# Side-chain choices in a minibinder for superoxide dismutase

The binder covers a largely helical surface of a green plant superoxide dismutase. Aromatic side chains and histidines line the middle of this site, lysines and a glutamate supply charge, and a loop at one end offers exposed backbone groups. The binder is a 65-residue chain with two helices.

Target sequence: MATCTASLGSSRTFLRHSFGVSKKYSTPRMRSVGIPRAQFFLKPLPYELDALEPHMSKKTLEFHYGKHHRAYVDNLNKQIENTDFERNTLEEIVKISYNNGNPLAPFNNAGQAWNHDFFWSSLCPGGGGTPEGELLALIERDFGSYEDFEKEFKQAGATQFGAGWVWLVLKDAKLTIVKTPNALTPIIWNYFPLLVVDIWEHAYYLDYQNRRPDYMAIIMENLINWKTVELRLERAKAFINLGKPTIPEL

Starting binder: MTQTERDVEDIIISYLIFVKELGQSFVAMLQAGSEEDAEDLLDAYIDAVRPAYEEFVKDIREALS

A model of the two together, with the target as the first chain:
């Protein structure tokens, strides 16, 4: 029986994270001779294509992951080939190409690729239920109760106008629900995303047609990987603490 | 409805949704005031739609074989 496990699994082993590369490079590029590789690969799902049945069909994952997510990755690779972006991580490309609200051409594919990586690891077979520990304590602090959080999150997903994403983020030390249209993602505002649900039609139409509220309810009840959300909270807090200055006594 | 007919319908629905969504993304880039030339945005859209169509044709042929 498949069990819900934490999955932080986006890009740890894929590329070295490169601090300070938000500015564009002007130096000539040298490609590695004899190493044939696209810059980004479609990351393996953390579960089998049928592992989310009956809540999210195998057919949905075949198209959503196997065609749509793959297309965003492949198209991004084409756009960035022989550009200064070849040295950037996916997260860096999203932030740079957002370009203060005047997005560059790679932004859509980069944002969608990043968001889908985050989405698949937000889910697990046998998921749902109520979070525990500090995450639950913060949900109670910031929303009043888990039940109030769940209601607000489902309503935000159901009421997002058009295609997009609904998120739980840590913003200024407070848990906050955010809705983003299209390929937008809260990392462009330096919020710390913890959970995402895809509310583009391709995510639910084969299974739920126009019934987005049913999709939201089923995802929340059965698929959320709360262990991963808890780990993401721990990482966000560790990152915030590392940014605090340690003032030397000298 | 046969399994082949269901498969073909799913392929068509998924393709039409995806092409619509690619178009929505193109319009969103135009509306955001992208610094990219509109011609470059159109080229990016076409470059996304072309392989989606090619995959669609391949999938249909496989489902009918």
């Amino acid at each position: 029986m498949a069990t819900c496990t934490a999955s932080l699994g986006s890009s740890r082993t894929f590329l070295r994270h490169s601090f300070g590369v938000s500015k564009k490079y002007s130096t000539p590029r040298m490609r590695s001779v004899g190493i044939p590789r696209a810059q980004f690969f479609l990351k393996p799902l953390p579960y089998e294509l049928d592992a989310l049945e009956p809540h999210m069909s195998k057919k949905t994952l075949e198209f959503h992951y196997g065609k749509h997510h793959r297309a965003y990755v492949d198209n991004l690779n084409k756009q960035i080939e022989n550009t200064d972006f070849e040295r950037n991580t996916l997260e860096e490309i999203v932030k740079i190409s957002y370009n203060n609200g005047n997005p560059l051409a790679p932004f859509n594919n980069a944002g969608q690729a990043w968001n889908h990586d985050f989405f698949w690891s937000s889910l697990c077979p046998g998921g749902g239920g109520t979070p525990e520990g500090e995450l639950l304590a913060l949900i109670e602090r910031d929303f009043g109760s888990y039940e109030d959080f769940e209601k607000e999150f489902k309503q935000a997903g159901a009421t997002q106008f058009g295609a997009g994403w609904v998120w739980l983020v840590l913003k200024d030390a407070k848990l906050t629900i955010v809705k983003t249209p299209n390929a937008l993602t809260p990392i462009i505002w330096n919020y710390f995303p913890l959970l995402v649900v895809d509310i583009w039609e391709h995510a639910y139409y084969l299974d739920y047609q126009n019934r987005r509220p049913d999709y939201m309810a089923i995802i929340m009840e059965n698929l959320i990987n709360w262990k991963t959300v808890e780990l993401r909270l721990e990482r966000a807090k560790a990152f915030i603490n590392l940014g605090k200055p340690t003032i030397p006594e000298l | 409805m046969t399994q082949t007919e269901r498969d073909v319908e799913d392929i068509i629905i998924s393709y039409l949704i995806f092409v619509k969504e690619l178009g929505q993304s193109f319009v969103a880039m135009l509306q955001a005031g992208s610094e990219e030339d509109a011609e470059d945005l159109l080229d990016a859209y076409i470059d996304a739609v072309r392989p989606a169509y090619e995959e669609f044709v391949k999938d249909i042929r496989e489902a009918l074989s």

All structures and effects on binding described here come from computer modelling rather than measurement. Each variant is compared with the current lead, which is initially the starting binder, and mutations always refer to binder positions.

## 1. F18L

Phe18, in the binder's first helix, rests against target residues His68, Ala71 and Tyr72. Replacing it with leucine is predicted to weaken binding greatly, and the starting binder remains the current lead.

Leu18 reaches only His68, and the hydrogen bonds made by binder residues Glu21 and Ser25 rearrange. A short, branched side chain probably covers this patch poorly.

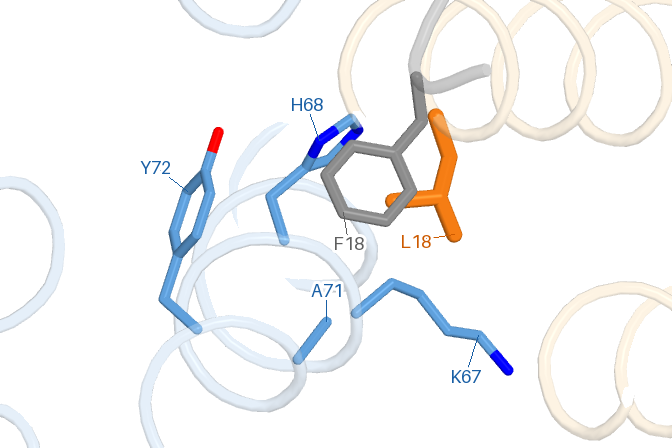
F18L near target Lys67, His68, Ala71 and Tyr72, with the old side chain in gray, the new one in orange and target residues in blue. Dashes in these pictures mark polar contacts in a single prediction; the text goes by what most predictions agree on, which may be fewer bonds.

## 2. S25F

Farther along the first helix, Ser25 forms a hydrogen bond with target Asn108. The predicted effect of phenylalanine here is strongly negative, so serine stays.

The variant cannot be placed reliably on the target, which leaves its contacts unknown. Phenylalanine lacks the hydroxyl, and its ring may be too large for the available space.

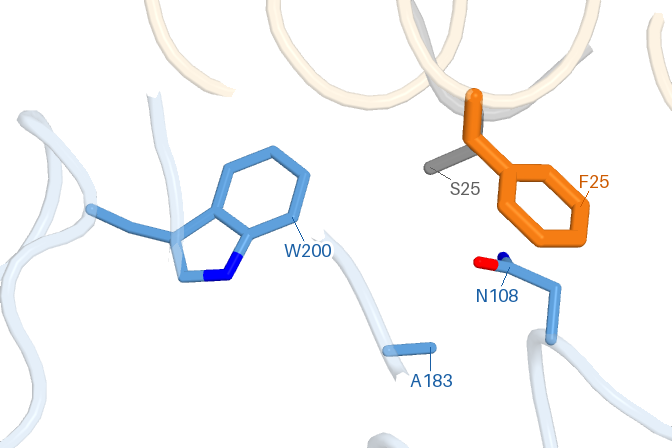
S25F laid onto the earlier design's pose, with target Asn108, Ala183 and Trp200.

## 3. F18M

Methionine now replaces the Phe18 ring that lies against target His68, Ala71 and Tyr72. Predicted binding is about the same, and the current lead keeps phenylalanine.

Met18 contacts target Lys67 and His68. Like leucine, it gives up Ala71 and Tyr72, so that loss alone cannot explain the leucine result. The longer, flexible methionine may compensate by lying along Lys67.

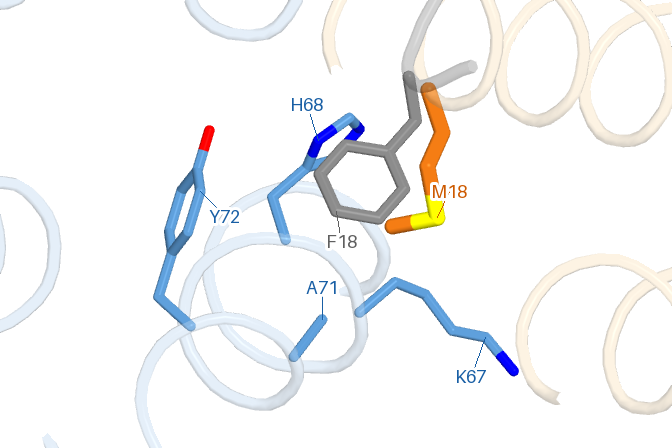
F18M with target Lys67, His68, Ala71 and Tyr72.

## 4. E21Q

Glu21, in the first helix, sits against target Trp200 and His202. It hydrogen bonds to the target backbone at Glu201 and His202, and to the His202 side chain. The glutamine variant comes out far behind in the prediction and is set aside.

No dependable binding arrangement emerges for it. Glutamine is nearly the same size as glutamate, but it is neutral and exchanges an acceptor oxygen for a donor group. The hydrogen bond network therefore seems to require a carboxylate.

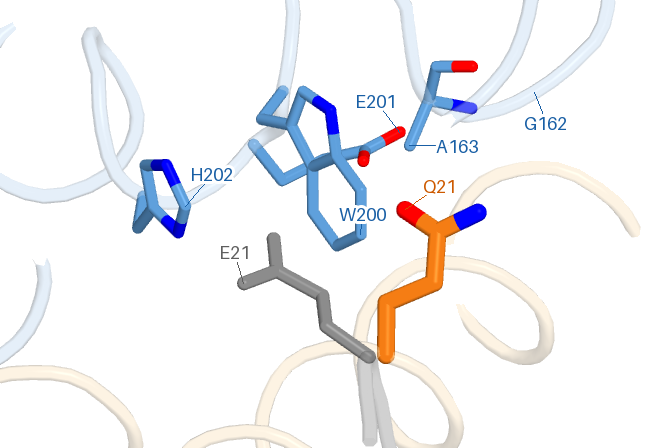
E21Q with target Gly162, Ala163, Trp200, Glu201 and His202.

## 5. E21S

This mutation puts serine in place of the same glutamate, with its links to target Trp200, Glu201 and His202. It is expected to reduce affinity sharply, and Glu21 is retained.

Ser21 only grazes target Ala163, Trp200 and Glu201. The binder shifts, and its Met29 loses contact with target Ala105. Serine lacks both charge and reach, which supports the view that the carboxylate anchors this helix.

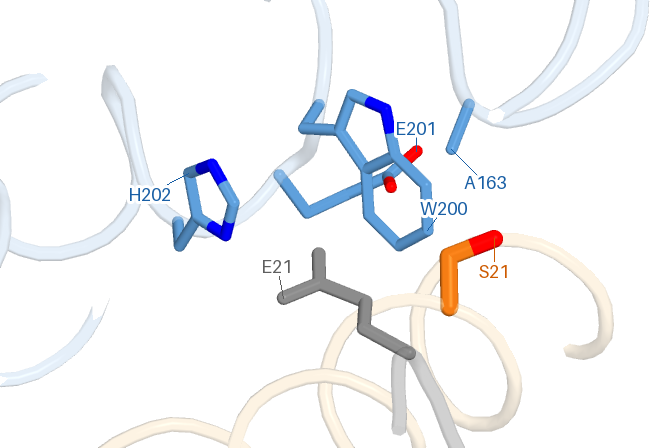
E21S with target Ala163, Trp200, Glu201 and His202.

## 6. L22Q

Leu22, in the first helix, has no consistent contact with the target. Glutamine at this position is predicted to strengthen binding, and the variant becomes the current lead.

Gln22 lightly brushes target Tyr72. Elsewhere, binder Met29 gains contact with target Asn108, and binder Leu41 with target Ala105. An amide may suit the neighbourhood of a tyrosine hydroxyl better than leucine does, although the benefit could also be indirect.

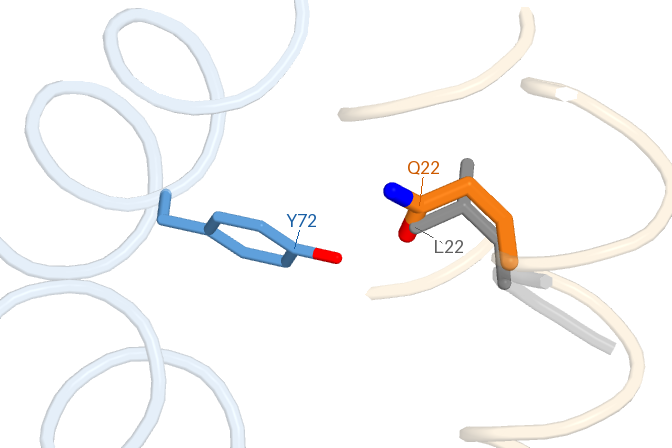
L22Q beside target Tyr72.

## 7. S14M

Ser14, in the first helix, touches target Phe63. With methionine here, predicted affinity is essentially unchanged, and the mutation is not kept.

Met14 retains Phe63 and extends to target His202 and Leu206, while binder Ile13 loses its contact with Leu206. The larger side chain may simply take over surface that its neighbour already covers.

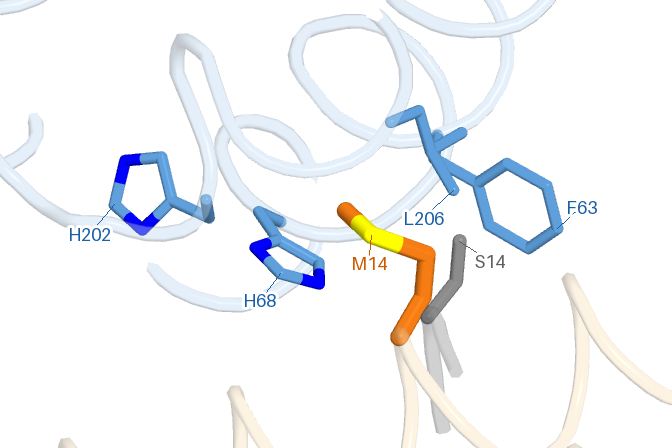
S14M with target Phe63, His68, His202 and Leu206.

## 8. L41Y

In the binder's second helix, Leu41 leans on Ala105 of the target loop. The tyrosine variant comes out ahead in the prediction, so L41Y joins L22Q in the current lead.

Tyr41 preserves the Ala105 contact and hydrogen bonds to the backbone of target Pro103, while binder Ser34 loses its own bond to that backbone. Tyrosine probably suits the loop because one side chain supplies both a nonpolar face and a hydroxyl.

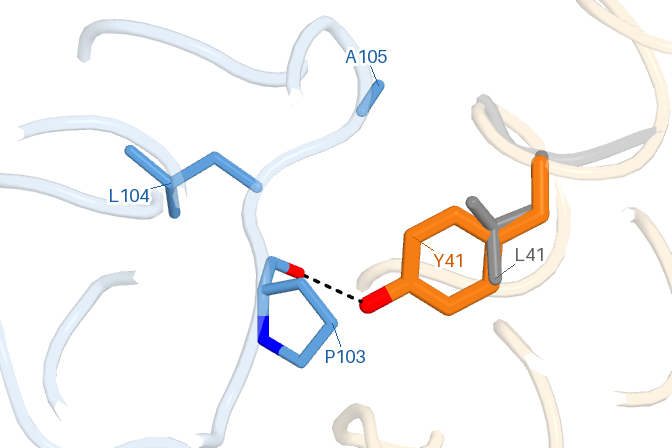
L41Y with target Pro103, Leu104 and Ala105, the old binder laid onto the new pose.

## 9. S14M with Tyr41 present

Methionine again replaces Ser14 beside target Phe63, now in a binder carrying L22Q+L41Y. The predicted effect is neutral, and serine remains.

As before, Met14 meets target Phe63, His202 and Leu206, and binder Ile13 parts from Leu206. Binder Gln22 also gains a hydrogen bond to target Tyr72. The gains and the loss appear to offset one another.

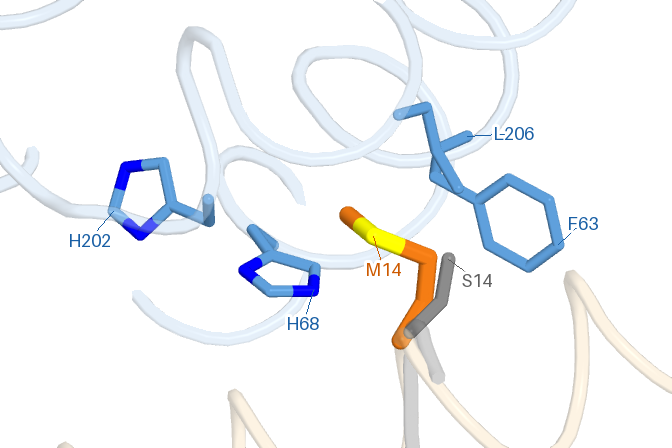
S14M among target Phe63, His68, His202 and Leu206.

## 10. A38K

Ala38, in the second helix, makes no lasting contact with the target. A lysine here comes out about level in the prediction and is not carried forward.

Lys38 finds no stable partner either, so its added charge probably remains in solvent.

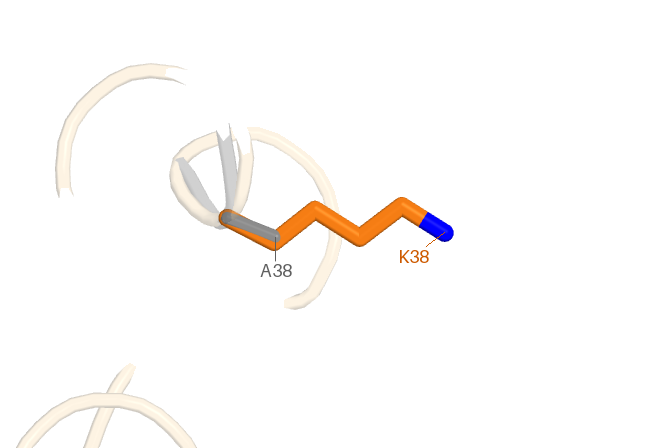
A38K, with no target residue close enough to be drawn.

## 11. P51A

Pro51 lies within the second helix and has no regular partner on the target. Changing it to alanine is expected to enhance affinity, and the current lead becomes L22Q+L41Y+P51A.

Ala51 makes only glancing contact with target Asn75. In the first helix, however, Phe18 regains contact with target Tyr72, and Gln22 hydrogen bonds to the same tyrosine. Proline lacks the backbone NH needed for regular helical bonding, so alanine may improve how both helices sit. The Gln22 bond is unlikely to be the whole explanation, since it also appears in variant 9 without a predicted gain.

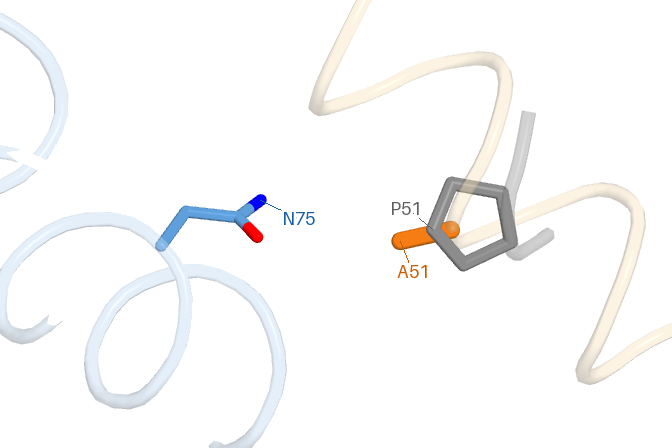
P51A beside target Asn75.

## 12. D10I

Asp10, in the first helix, contacts target Lys59 and Leu206 and forms a salt bridge with that lysine. Isoleucine makes little difference to predicted binding, so the current lead stands.

Ile10 lies against target Lys59, Phe63 and Leu206. Added nonpolar contact plausibly makes up for the missing ion pair.

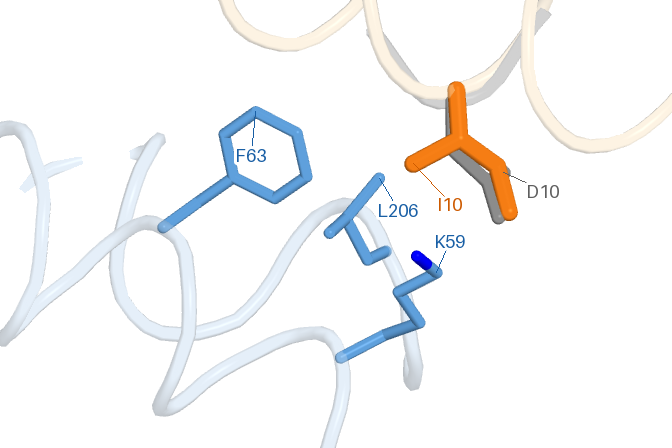
D10I with target Lys59, Phe63 and Leu206.

## 13. D59N

Binder Asp59, in the second helix, forms a salt bridge with target Lys67. The predicted effect of asparagine is negative, and aspartate is retained.

Asn59 still hydrogen bonds to Lys67, and binder Glu55 gains contact with that lysine, but the salt bridge between binder Asp10 and target Lys59 disappears. A neutral amide is probably a poorer partner for Lys67 than a carboxylate is.

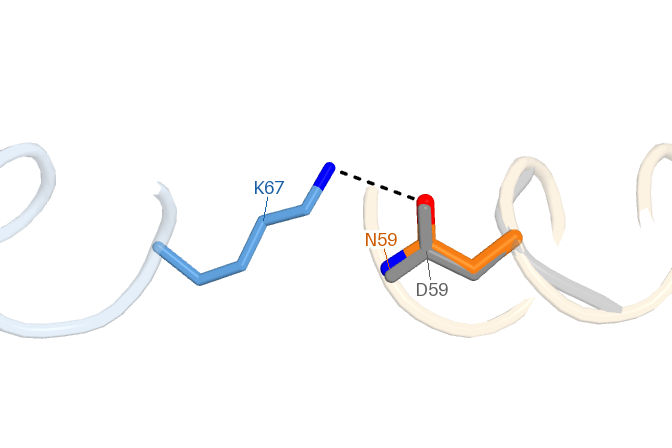
D59N with target Lys67, the old binder laid onto the new pose.

## 14. A32T

Near the end of the first helix, Ala32 touches target Pro103. Threonine leaves expected affinity much as it is and is not adopted.

Thr32 touches the same proline, and its extra methyl and hydroxyl groups apparently add nothing useful.

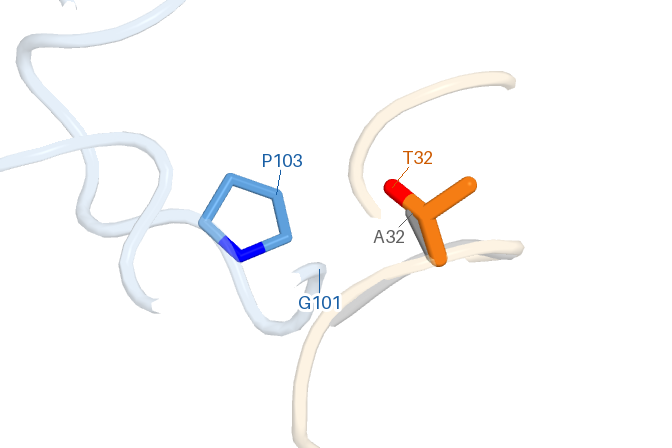
A32T with target Gly101 and Pro103.

## 15. D37S

Asp37, early in the second helix, just skims target Pro103. The serine variant is predicted to bind about equally well, and the current lead is unchanged.

Ser37 has no persistent target contact, which suggests that the original touch contributes little.

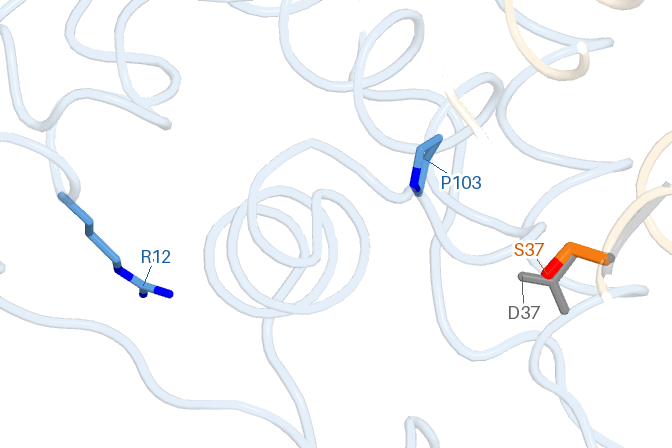
D37S with target Arg12 and Pro103.

## 16. F18E

Glutamate replaces Phe18, whose ring spans target His68, Ala71 and Tyr72. This mutation is predicted to weaken binding, so phenylalanine stays.

Glu18 touches His68 and hydrogen bonds to it, but leaves the other two residues, and binder Gln22 loses its bond to Tyr72. Both leucine and glutamate contact only His68, whereas phenylalanine and methionine cover more of the helix, so breadth of contact seems to matter. The new hydrogen bond may explain why the predicted penalty is milder than with leucine.

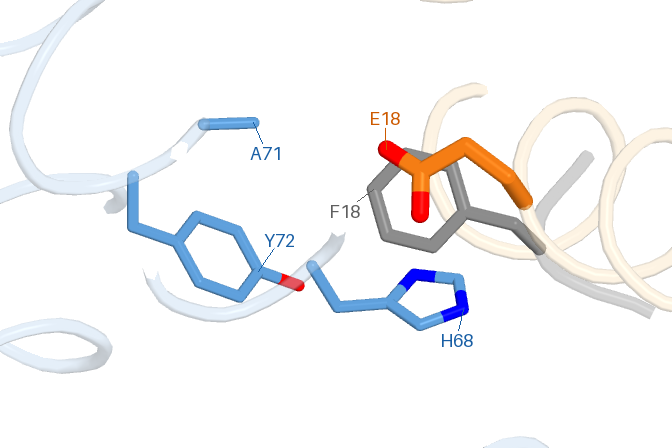
F18E with target His68, Ala71 and Tyr72.

## The resulting design and the target's preferences

The best design in the series is variant 11, carrying L22Q+L41Y+P51A. It comes out far ahead of the starting binder in the prediction, and its interface is modelled with confidence.

Final binder: MTQTERDVEDIIISYLIFVKEQGQSFVAMLQAGSEEDAEDYLDAYIDAVRAAYEEFVKDIREALS

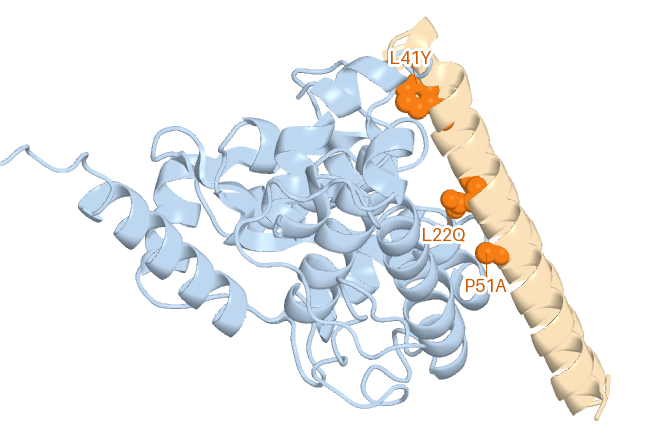
The whole final complex, with the target in pale blue, the binder in pale orange and the side chains that differ from the start as orange spheres.

The predictions favor an interface built around three positions in the binder's first helix. Position 21 calls for glutamate, whose carboxylate reaches the target backbone at Glu201 and His202. Position 18 suits phenylalanine or methionine, nonpolar side chains that extend beyond target His68. At position 25, a small, polar serine facing target Asn108 is much preferred to a bulky ring.

Around this core, the predictions favor glutamine at binder position 22 beside target Tyr72, tyrosine at 41 against the target loop, alanine over proline at 51, and a negative charge at 59 opposite target Lys67. Binder positions 10, 14, 32, 37 and 38 tolerate the mutations tried without predicted gain. The changes to avoid, on this modelling, are removing the charge at 21 or 59, placing phenylalanine at 25, and putting leucine or glutamate at 18.